# Side-chain substitutions in a nanobody designed against Prp

The target is the ribosomal processing cysteine protease Prp from Sporolactobacillaceae.

Target sequence: MIQVQVKRTHERELQTVTITGHAEAGPYGYDLICAGVSAVTFGAVNAVEELCGVALDIEQSEDGGYLSCSIPESIQNNSREQVTLLLEGMLSSLRTIEASYSEHIQVNDRQGGGKRA

Starting nanobody, numbered sequentially along the chain: EVQLVESGGGLVQTGGSLRLSCTASGSILRMYALGWYRQVPGTQYELVAGIEIGLGIGYEDSVKGRFTISRDNAKNTLYLQMNSLKPEDTGMYYCAGQRFGPYGESWGQGTQVTVSS

In silico complex, binder last:
Amino acid sequence: MIQVQVKRTHERELQTVTITGHAEAGPYGYDLICAGVSAVTFGAVNAVEELCGVALDIEQSEDGGYLSCSIPESIQNNSREQVTLLLEGMLSSLRTIEASYSEHIQVNDRQGGGKRA
Amino acid sequence: EVQLVESGGGLVQTGGSLRLSCTASGSILRMYALGWYRQVPGTQYELVAGIEIGLGIGYEDSVKGRFTISRDNAKNTLYLQMNSLKPEDTGMYYCAGQRFGPYGESWGQGTQVTVSS
Repeated sequence: MIQVQVKRTHERELQTVTITGHAEAGPYGYDLICAGVSAVTFGAVNAVEELCGVALDIEQSEDGGYLSCSIPESIQNNSREQVTLLLEGMLSSLRTIEASYSEHIQVNDRQGGGKRA
Repeated sequence: EVQLVESGGGLVQTGGSLRLSCTASGSILRMYALGWYRQVPGTQYELVAGIEIGLGIGYEDSVKGRFTISRDNAKNTLYLQMNSLKPEDTGMYYCAGQRFGPYGESWGQGTQVTVSS
């Protein structure tokens, strides 16, 4: 199962999105959930760089089981709003995948507005 | 543009071992996939081993249990440990890294592996 963890400041501003695990929704090279999550995630990373001029802080594990995207602390406030909007769009896309494939991906965003059942 | 340079190829007898290295001129942390490919003369390129976000590590069936892919993010380096080499492993070995969008694929120039009987 892919786990998406969202870290926010105490003011609820988005800071880091961390993606771990494996979807296990198909054989290696044919896992559509992994491909979709990767495309959404790196698509947003590219969009932030191209549209906002901001290079996100990226970390990866050496085995492909961990990816972290963080807003750099040096960012200016008006750029942070634009970057945050793009990353909130990324999270919305990941939740769209979660809604269709809840056995393969879970988005955990306790500070950002998870609704109670 | 990230440049990739392979090393560690050579001539080895059947049953021997080689360790290939692929050093990047810059960060590999925005690459969603890293892999080793080989081309036997007169054939298409084939994926030997790869590391992909979400999928983890994968191997071509003929090398499973004999080859090990790994990476060192701090050194921006990808490795292929090749054990129990067979003459059919002979070929030109390339490392490649993939990014989404206009950044495309980065390929090394290749390193020759020759396994004699």

All structures and binding outcomes described here are computational predictions, not assay results.

## Round 1: L29S/G58K

L29S/G58K is predicted to make the binder inferior to the starting design, which remains the current lead. In CDR1, Leu29 packs against target Ile58 and Gln60, with a backbone hydrogen bond to the latter, while CDR2 Gly58 grazes target Tyr28. Serine offers less packing surface, but the variant has no reliable pose to test that explanation.

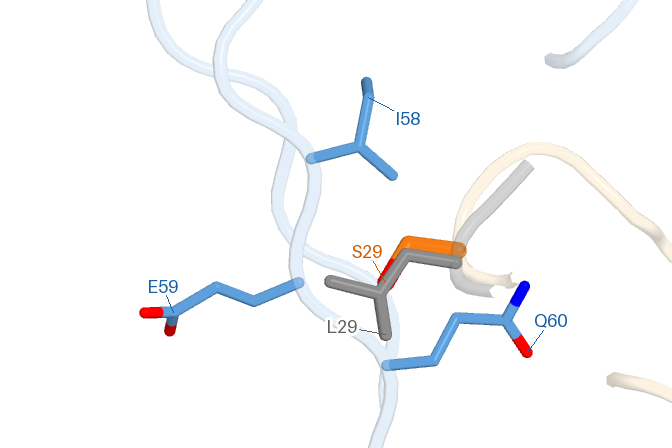
L29S near target Ile58, Glu59 and Gln60, with the old side chain gray, the new one orange and target residues blue. Dashes in these pictures mark polar contacts in a single prediction; some don't hold up in repeat predictions, and the text doesn't count them.

## Round 2: L29Q/Y32F/P102E

L29Q/Y32F/P102E probably yields a worse binder in the model and is dropped. It makes position 29 polar, removes the hydroxyl from CDR1 Tyr32, which rests on target Phe42, and places an acid at CDR3 Pro102, near target Glu50. Charge repulsion is conceivable, although the binding geometry is unresolved.

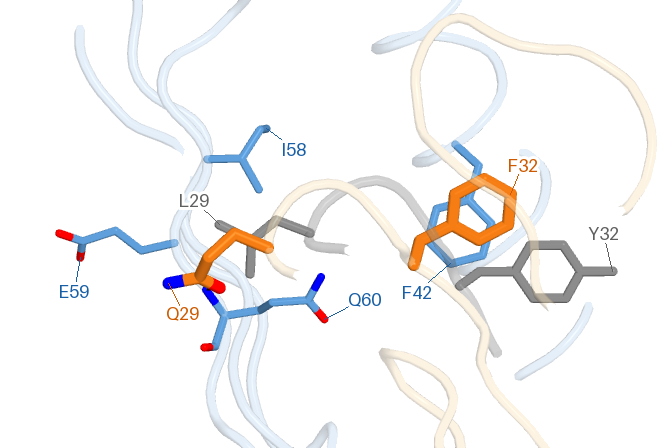
L29Q and Y32F near target Phe42, Ile58, Glu59 and Gln60.

## Round 3: I28Q/I51L/G54T/F100D

Incorporating I28Q/I51L/G54T/F100D is expected to reduce affinity sharply, and no dependable pose emerges. In the current lead, Ile28 brushes target Gln60, Ile51 contacts target Asp63, and the Gly54 backbone bonds to target His22 and Gly64. CDR3 Phe100 covers target Ser38, Ala39 and Phe42, a largely nonpolar patch that plausibly disfavors aspartate.

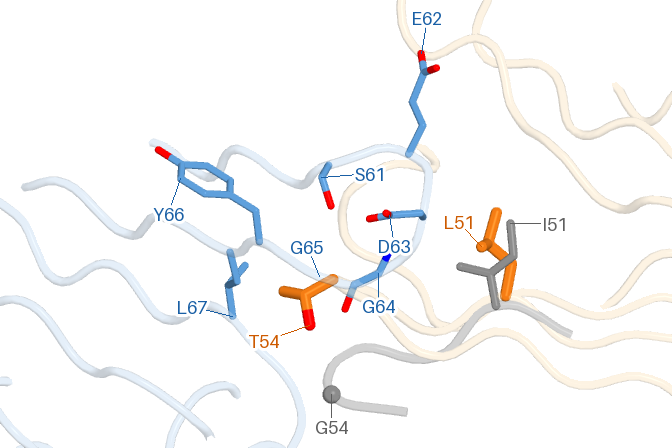
G54T and I51L, laid onto the earlier design's pose, beside target Ser61 through Leu67.

## Round 4: G50D/I57V/G101L

Swapped into the current lead, G50D/I57V/G101L severely impairs predicted binding. Binder Gly50 forms a backbone hydrogen bond to target Tyr28, Ile57 lies against target Asp63, and Gly101 skims target Asn46. Replacing two glycines may crowd or stiffen the loops, but the variant cannot be placed with confidence.

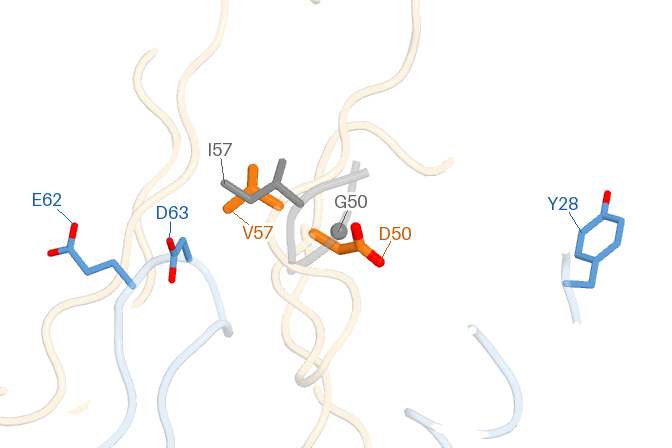
I57V and G50D near target Tyr28, Glu62 and Asp63.

## Round 5: I53L/G54H/L55M

On this prediction, I53L/G54H/L55M would leave binding about the same, so the current lead stands. In CDR2, Leu53 keeps isoleucine's packing on target Phe42 and Leu67 but not on Gln60 or Gly64. His54 reaches target Ile2, Ile19, Cys34 and Val37, and Met55 preserves leucine's contacts with target Tyr28, Asp31 and Cys34. The added burial may be offset at target Gln60, which loses packing from binder Leu29 and a hydrogen bond from Arg71.

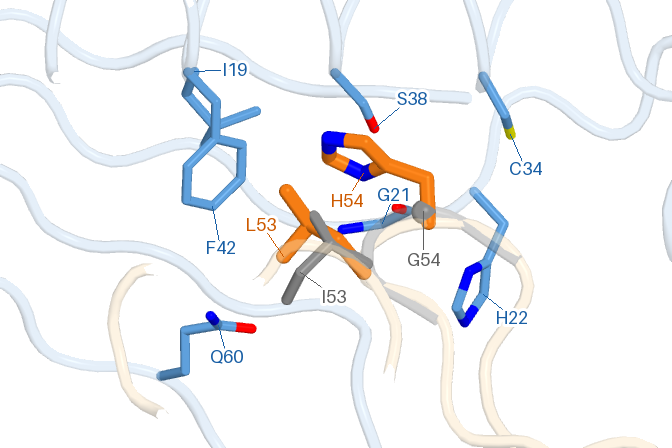
I53L and G54H among target Ile19, His22, Cys34, Phe42 and Gln60.

## Round 6: R30V/L55N/G56W/G58W

R30V/L55N/G56W/G58W presumably makes the binder far inferior to the current lead, with no credible pose computed. Valine cannot reproduce the salt bridge from binder Arg30 to target Glu49, and asparagine is a polar replacement for Leu55 against target Tyr28 and Cys34. Two CDR2 glycines that only graze the target also become bulky tryptophans, so several causes are possible.

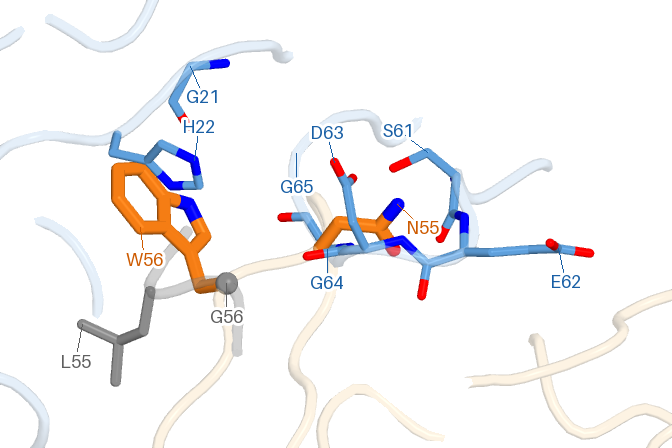
L55N and G56W, laid onto the earlier design's pose, near target Gly21, His22 and Ser61 through Gly65.

## Round 7: L29Q/I53L/G56F

L29Q/I53L/G56F probably gives a better binder, according to the model, and becomes the current lead. The pose shifts. Binder Gln29 packs on target Glu59 and Gln60 and adds a hydrogen bond to the Gln60 backbone. Leu53 settles against target Ser38, Thr41, Phe42 and Leu67, while Phe56 reaches target Ile2, Cys34 and Ser38, which glycine did not.

Binder Glu52 now bonds to target Ser38, and Gly54 trades its backbone partner, target Gly64, for Gln60 and Gly65. Filling nonpolar space while adding hydrogen bonds plausibly explains the gain, though no substitution is tested alone.

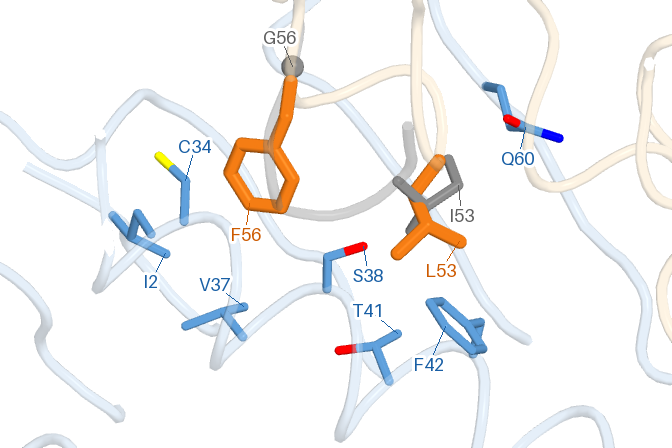
I53L and G56F, with the old binder laid onto the new pose, near target Ile2, Cys34, Ser38, Thr41 and Phe42.

## Round 8: R30A/Y32D/F100W

Incorporating R30A/Y32D/F100W is predicted to reduce affinity greatly, leaving the pose undetermined. Alanine removes the side chain that pairs with target Glu49, and aspartate puts a charge where binder Tyr32 meets target Phe42. Tryptophan may also be too large for the site of Phe100, now against target Phe42, Val45 and Ile58.

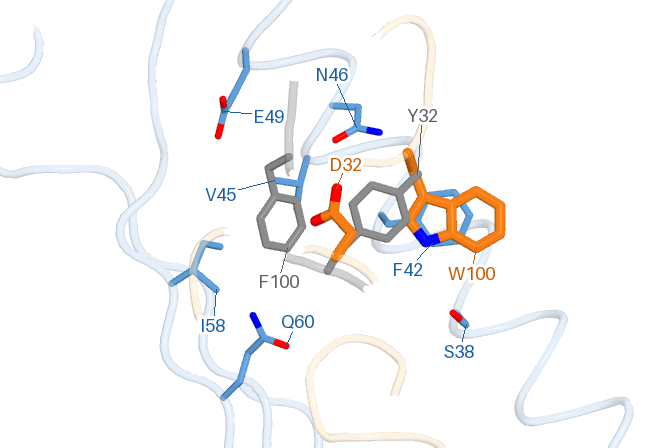
F100W and Y32D, laid onto the earlier design's pose, near target Phe42, Val45, Glu49 and Ile58.

## Round 9: M31F/Y32F/L34M/G104E

Swapped into the current lead, M31F/Y32F/L34M/G104E boosts predicted binding and is carried forward. Binder Phe31 retains the backbone bond to target Gln60, and Phe32 still packs on target Phe42, suggesting that the hydroxyl is dispensable. Met34 and Glu104 make no lasting target contact. Framework Arg71 gains a backbone bond with target Glu62, while Phe56 leaves target Ser38. These small adjustments do not clearly explain the improvement.

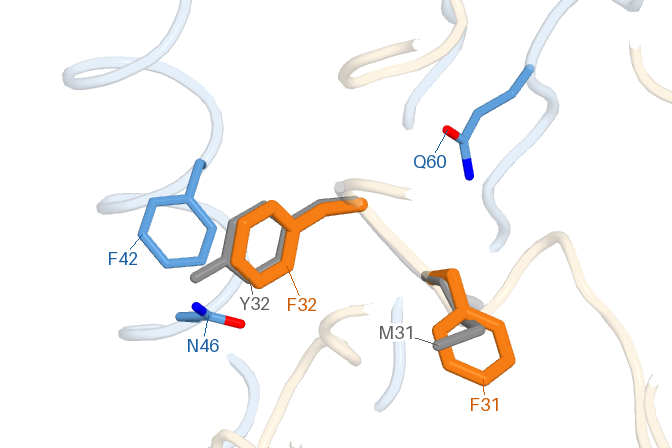
Y32F and M31F near target Phe42, Asn46 and Gln60.

## Round 10: F31N/Y103H

On this prediction, F31N/Y103H would make binding essentially no different, and it is not adopted. Binder Asn31 keeps the bond to target Gln60, as befits a contact made through the backbone. In CDR3, His103 exchanges tyrosine's packing on target Asn46 for a hydrogen bond to target Glu50, apparently an even trade.

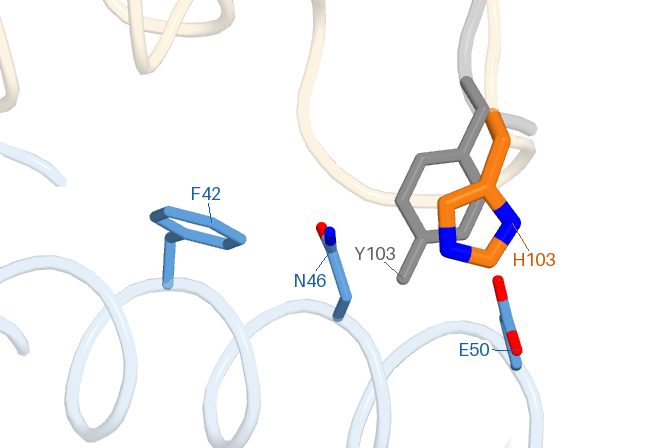
Y103H near target Phe42, Asn46 and Glu50.

## Round 11: F32Y/G54K

F32Y/G54K is predicted to make the binder much inferior to the current lead, and its placement is uncertain. Earlier leads accommodate Tyr32 against target Phe42, so suspicion falls on lysine. The binder's Gly54 backbone bonds to target Gln60, Ser61, Gly65 and Tyr66, a close approach that may leave little room for a long, charged side chain.

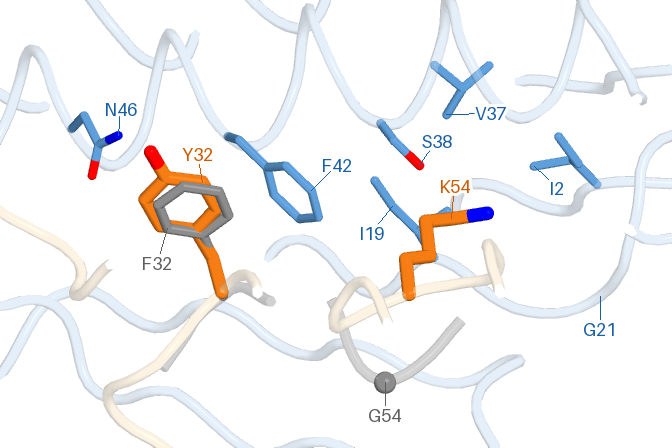
G54K and F32Y near target Ile2, Ile19, Val37, Ser38 and Phe42.

## Round 12: E52I/Y59F/Y103R

E52I/Y59F/Y103R probably produces a far worse binder in the model and is discarded. Isoleucine cannot keep the hydrogen bond from binder Glu52 to target Ser38, arginine replaces the Tyr103 ring on target Asn46, and Tyr59 has no persistent contact to lose. Without a trustworthy pose, the cause stays open.

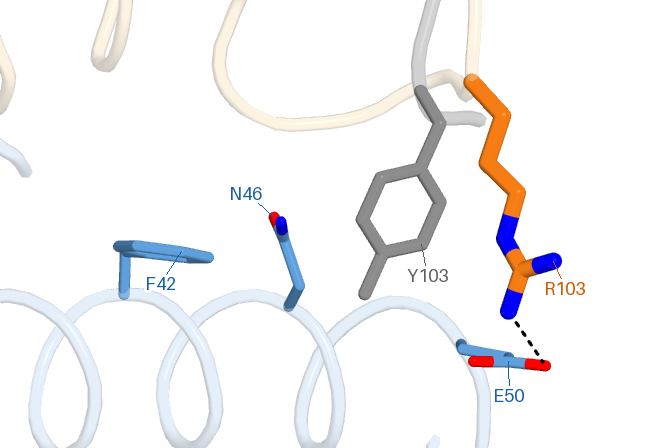
Y103R near target Phe42, Asn46 and Glu50.

## Round 13: A33M/P102E

Incorporating A33M/P102E is expected to boost affinity, and the variant becomes the current lead. Neither binder position, in CDR1 or CDR3, steadily touches the target before or after substitution. Phe56 regains its packing on target Ser38, so an indirect effect on loop shape is possible, but the contacts explain little.

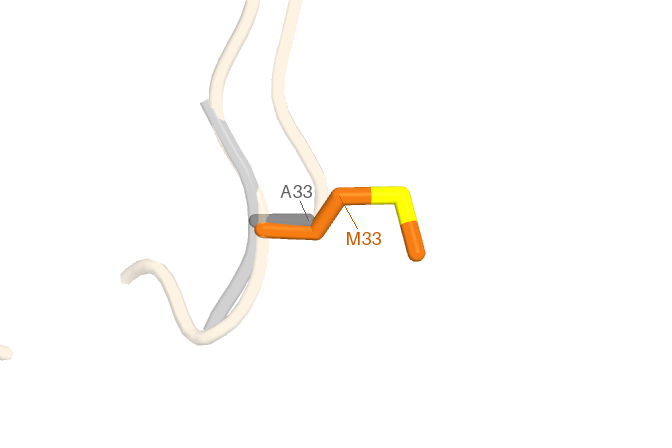
A33M, with no target residue close enough to be drawn.

## Round 14: F32V/G54R/L55K

Swapped into the current lead, F32V/G54R/L55K strongly impairs computed binding, with no convincing pose. Valine removes the ring that meets target Phe42, and arginine adds bulk at the closely bonded Gly54. Binder Leu55 now packs on target Ile19, Thr20, Gly65, Tyr66 and Leu67, where burying a lysine is likely to be costly.

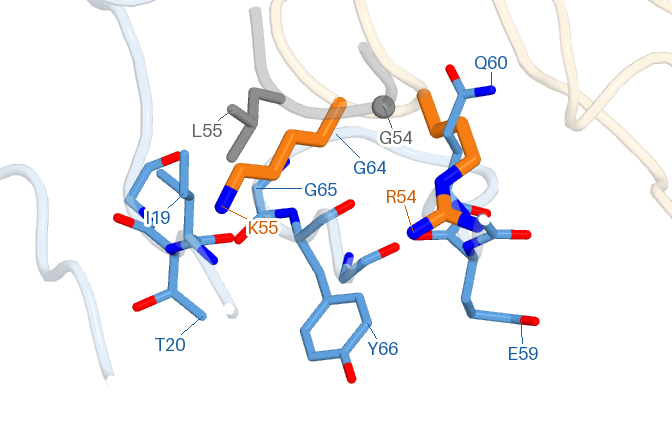
L55K and G54R, laid onto the earlier design's pose, near target Ile19, Thr20, Gln60, Gly65 and Tyr66.

## Round 15: I28S/E52I/G58K

On this prediction, I28S/E52I/G58K would make binding stronger, and it is carried forward. Binder Ile52 gives up glutamate's hydrogen bond to target Ser38 and instead packs on Ser38 and Phe42, plausibly extending the hydrophobic interface. Ser28 only brushes target Gln60, as isoleucine did, and Lys58 makes no stable contact. Binder Tyr59 gains target Glu24, while Phe56 again leaves Ser38. E52I and G58K both appear in earlier unfavorable variants, showing how much an outcome depends on context.

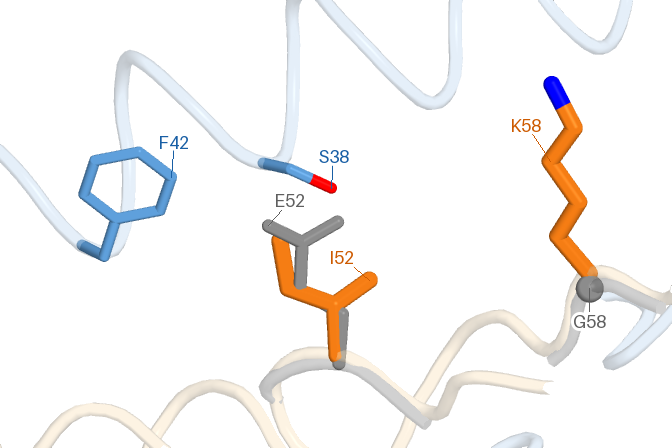
E52I and G58K, with target Ser38 and Phe42.

## Round 16: S28Y/I51L/G54A/Y103T

S28Y/I51L/G54A/Y103T presumably leaves the binder far inferior to the current lead in predicted binding. Binder Tyr28 remains peripheral, Leu51 loses isoleucine's faint contacts, and Thr103 lacks the hydrogen bond that Tyr103 now makes to target Glu50. Ala54 packs on target Gln60 and Gly64 but forfeits glycine's backbone bonds to Ser61 and Tyr66. Neighboring Leu55 loses target Thr20, Tyr66 and its backbone bond with Gly65, suggesting that even a methyl group disturbs this turn.

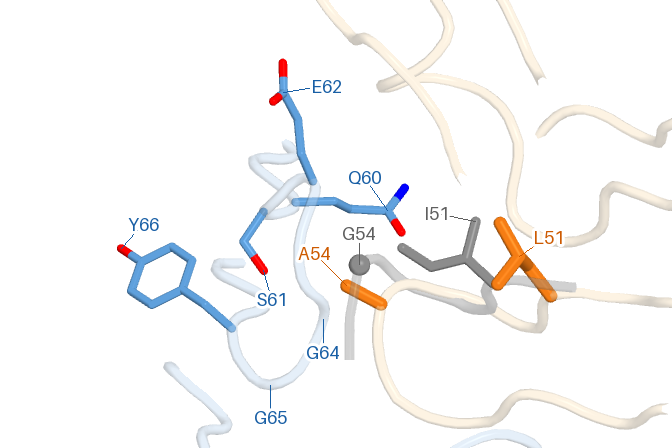
G54A and I51L near target Gln60, Ser61, Gly64, Gly65 and Tyr66.

## Round 17: S28A/I52Q/L53N/L55Q

S28A/I52Q/L53N/L55Q probably gives a much worse binder, and the model settles on no pose. Binder position 28 contributes little contact, but Ile52, Leu53 and Leu55 together cover a surface including target Ile19, Phe42 and Leu67. Polar amides presumably suit that hydrophobic surface poorly.

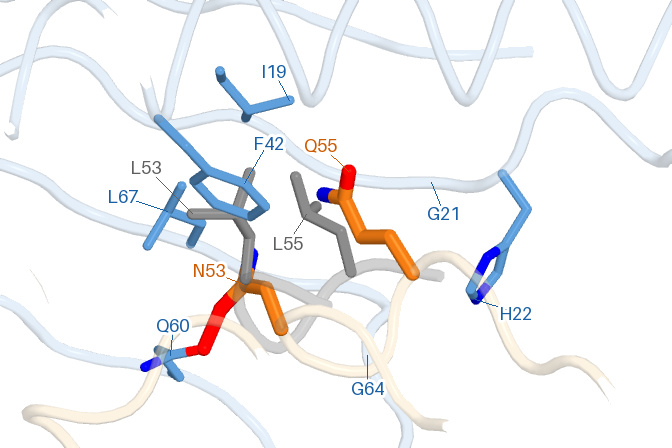
L55Q and L53N near target Ile19, Phe42, Gln60 and Leu67.

## Round 18: Q29K/L53Q/Y103N

Incorporating Q29K/L53Q/Y103N is predicted to reduce affinity steeply, with no well-defined complex. Lysine may not reproduce the bonding of binder Gln29 to target Gln60, and asparagine may fall short of target Glu50. Glutamine brings polarity to the Leu53 site against target Phe42 and Leu67. The current lead is retained.

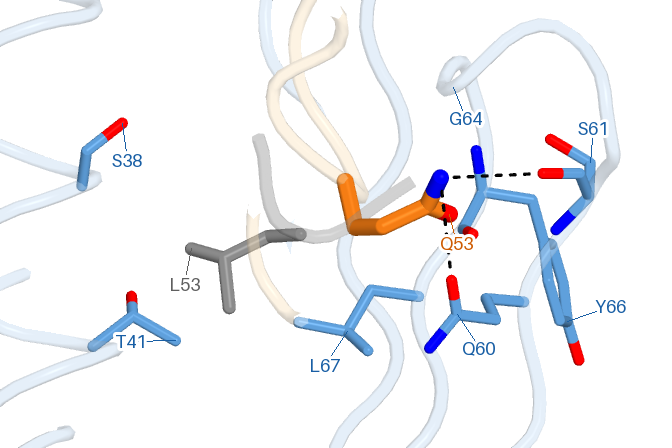
L53Q near target Ser38, Thr41, Gln60 and Leu67.

## Final design and target preferences

The best design comes from round 15 and also carries the substitutions of rounds 7, 9 and 13. It is predicted to bind far better than the starting nanobody, through a confidently modelled interface.

Final sequence: EVQLVESGGGLVQTGGSLRLSCTASGSSQRFFMMGWYRQVPGTQYELVAGIILGLFIKYEDSVKGRFTISRDNAKNTLYLQMNSLKPEDTGMYYCAGQRFGEYEESWGQGTQVTVSS

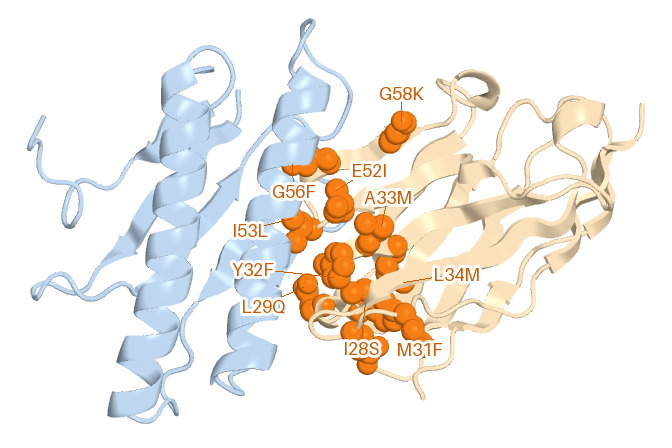
The final complex, with the target pale blue, the binder pale orange and side chains differing from the start as orange spheres.

The predictions favor a hydrophobic core around target Phe42, supplied by binder Phe32, Ile52, Leu53 and Phe100. Binder Leu55 extends it toward target Ile19 and Leu67, and Phe56 toward target Ile2 and Cys34. Glycine is preferred at binder position 54, where the backbone bonds to target Gln60, Ser61, Gly65 and Tyr66. Histidine is tolerated there only in a variant preceding the pose shift.

Around this core, the predictions favor polar partners: binder Gln29, Arg71 and Asn73 at target Gln60 and Glu62, Arg30 for the salt bridge to target Glu49, and tyrosine or histidine at position 103 for target Glu50. Binder position 31 bonds through its backbone and accepts varied side chains.

The predictions disfavor polar or charged residues at binder positions 53 and 55, loss of the aromatic ring at 32, replacement of Arg30 or Phe100, and added bulk at 54 in the final pose. Because every round combines substitutions, these preferences are inferences from recurring patterns.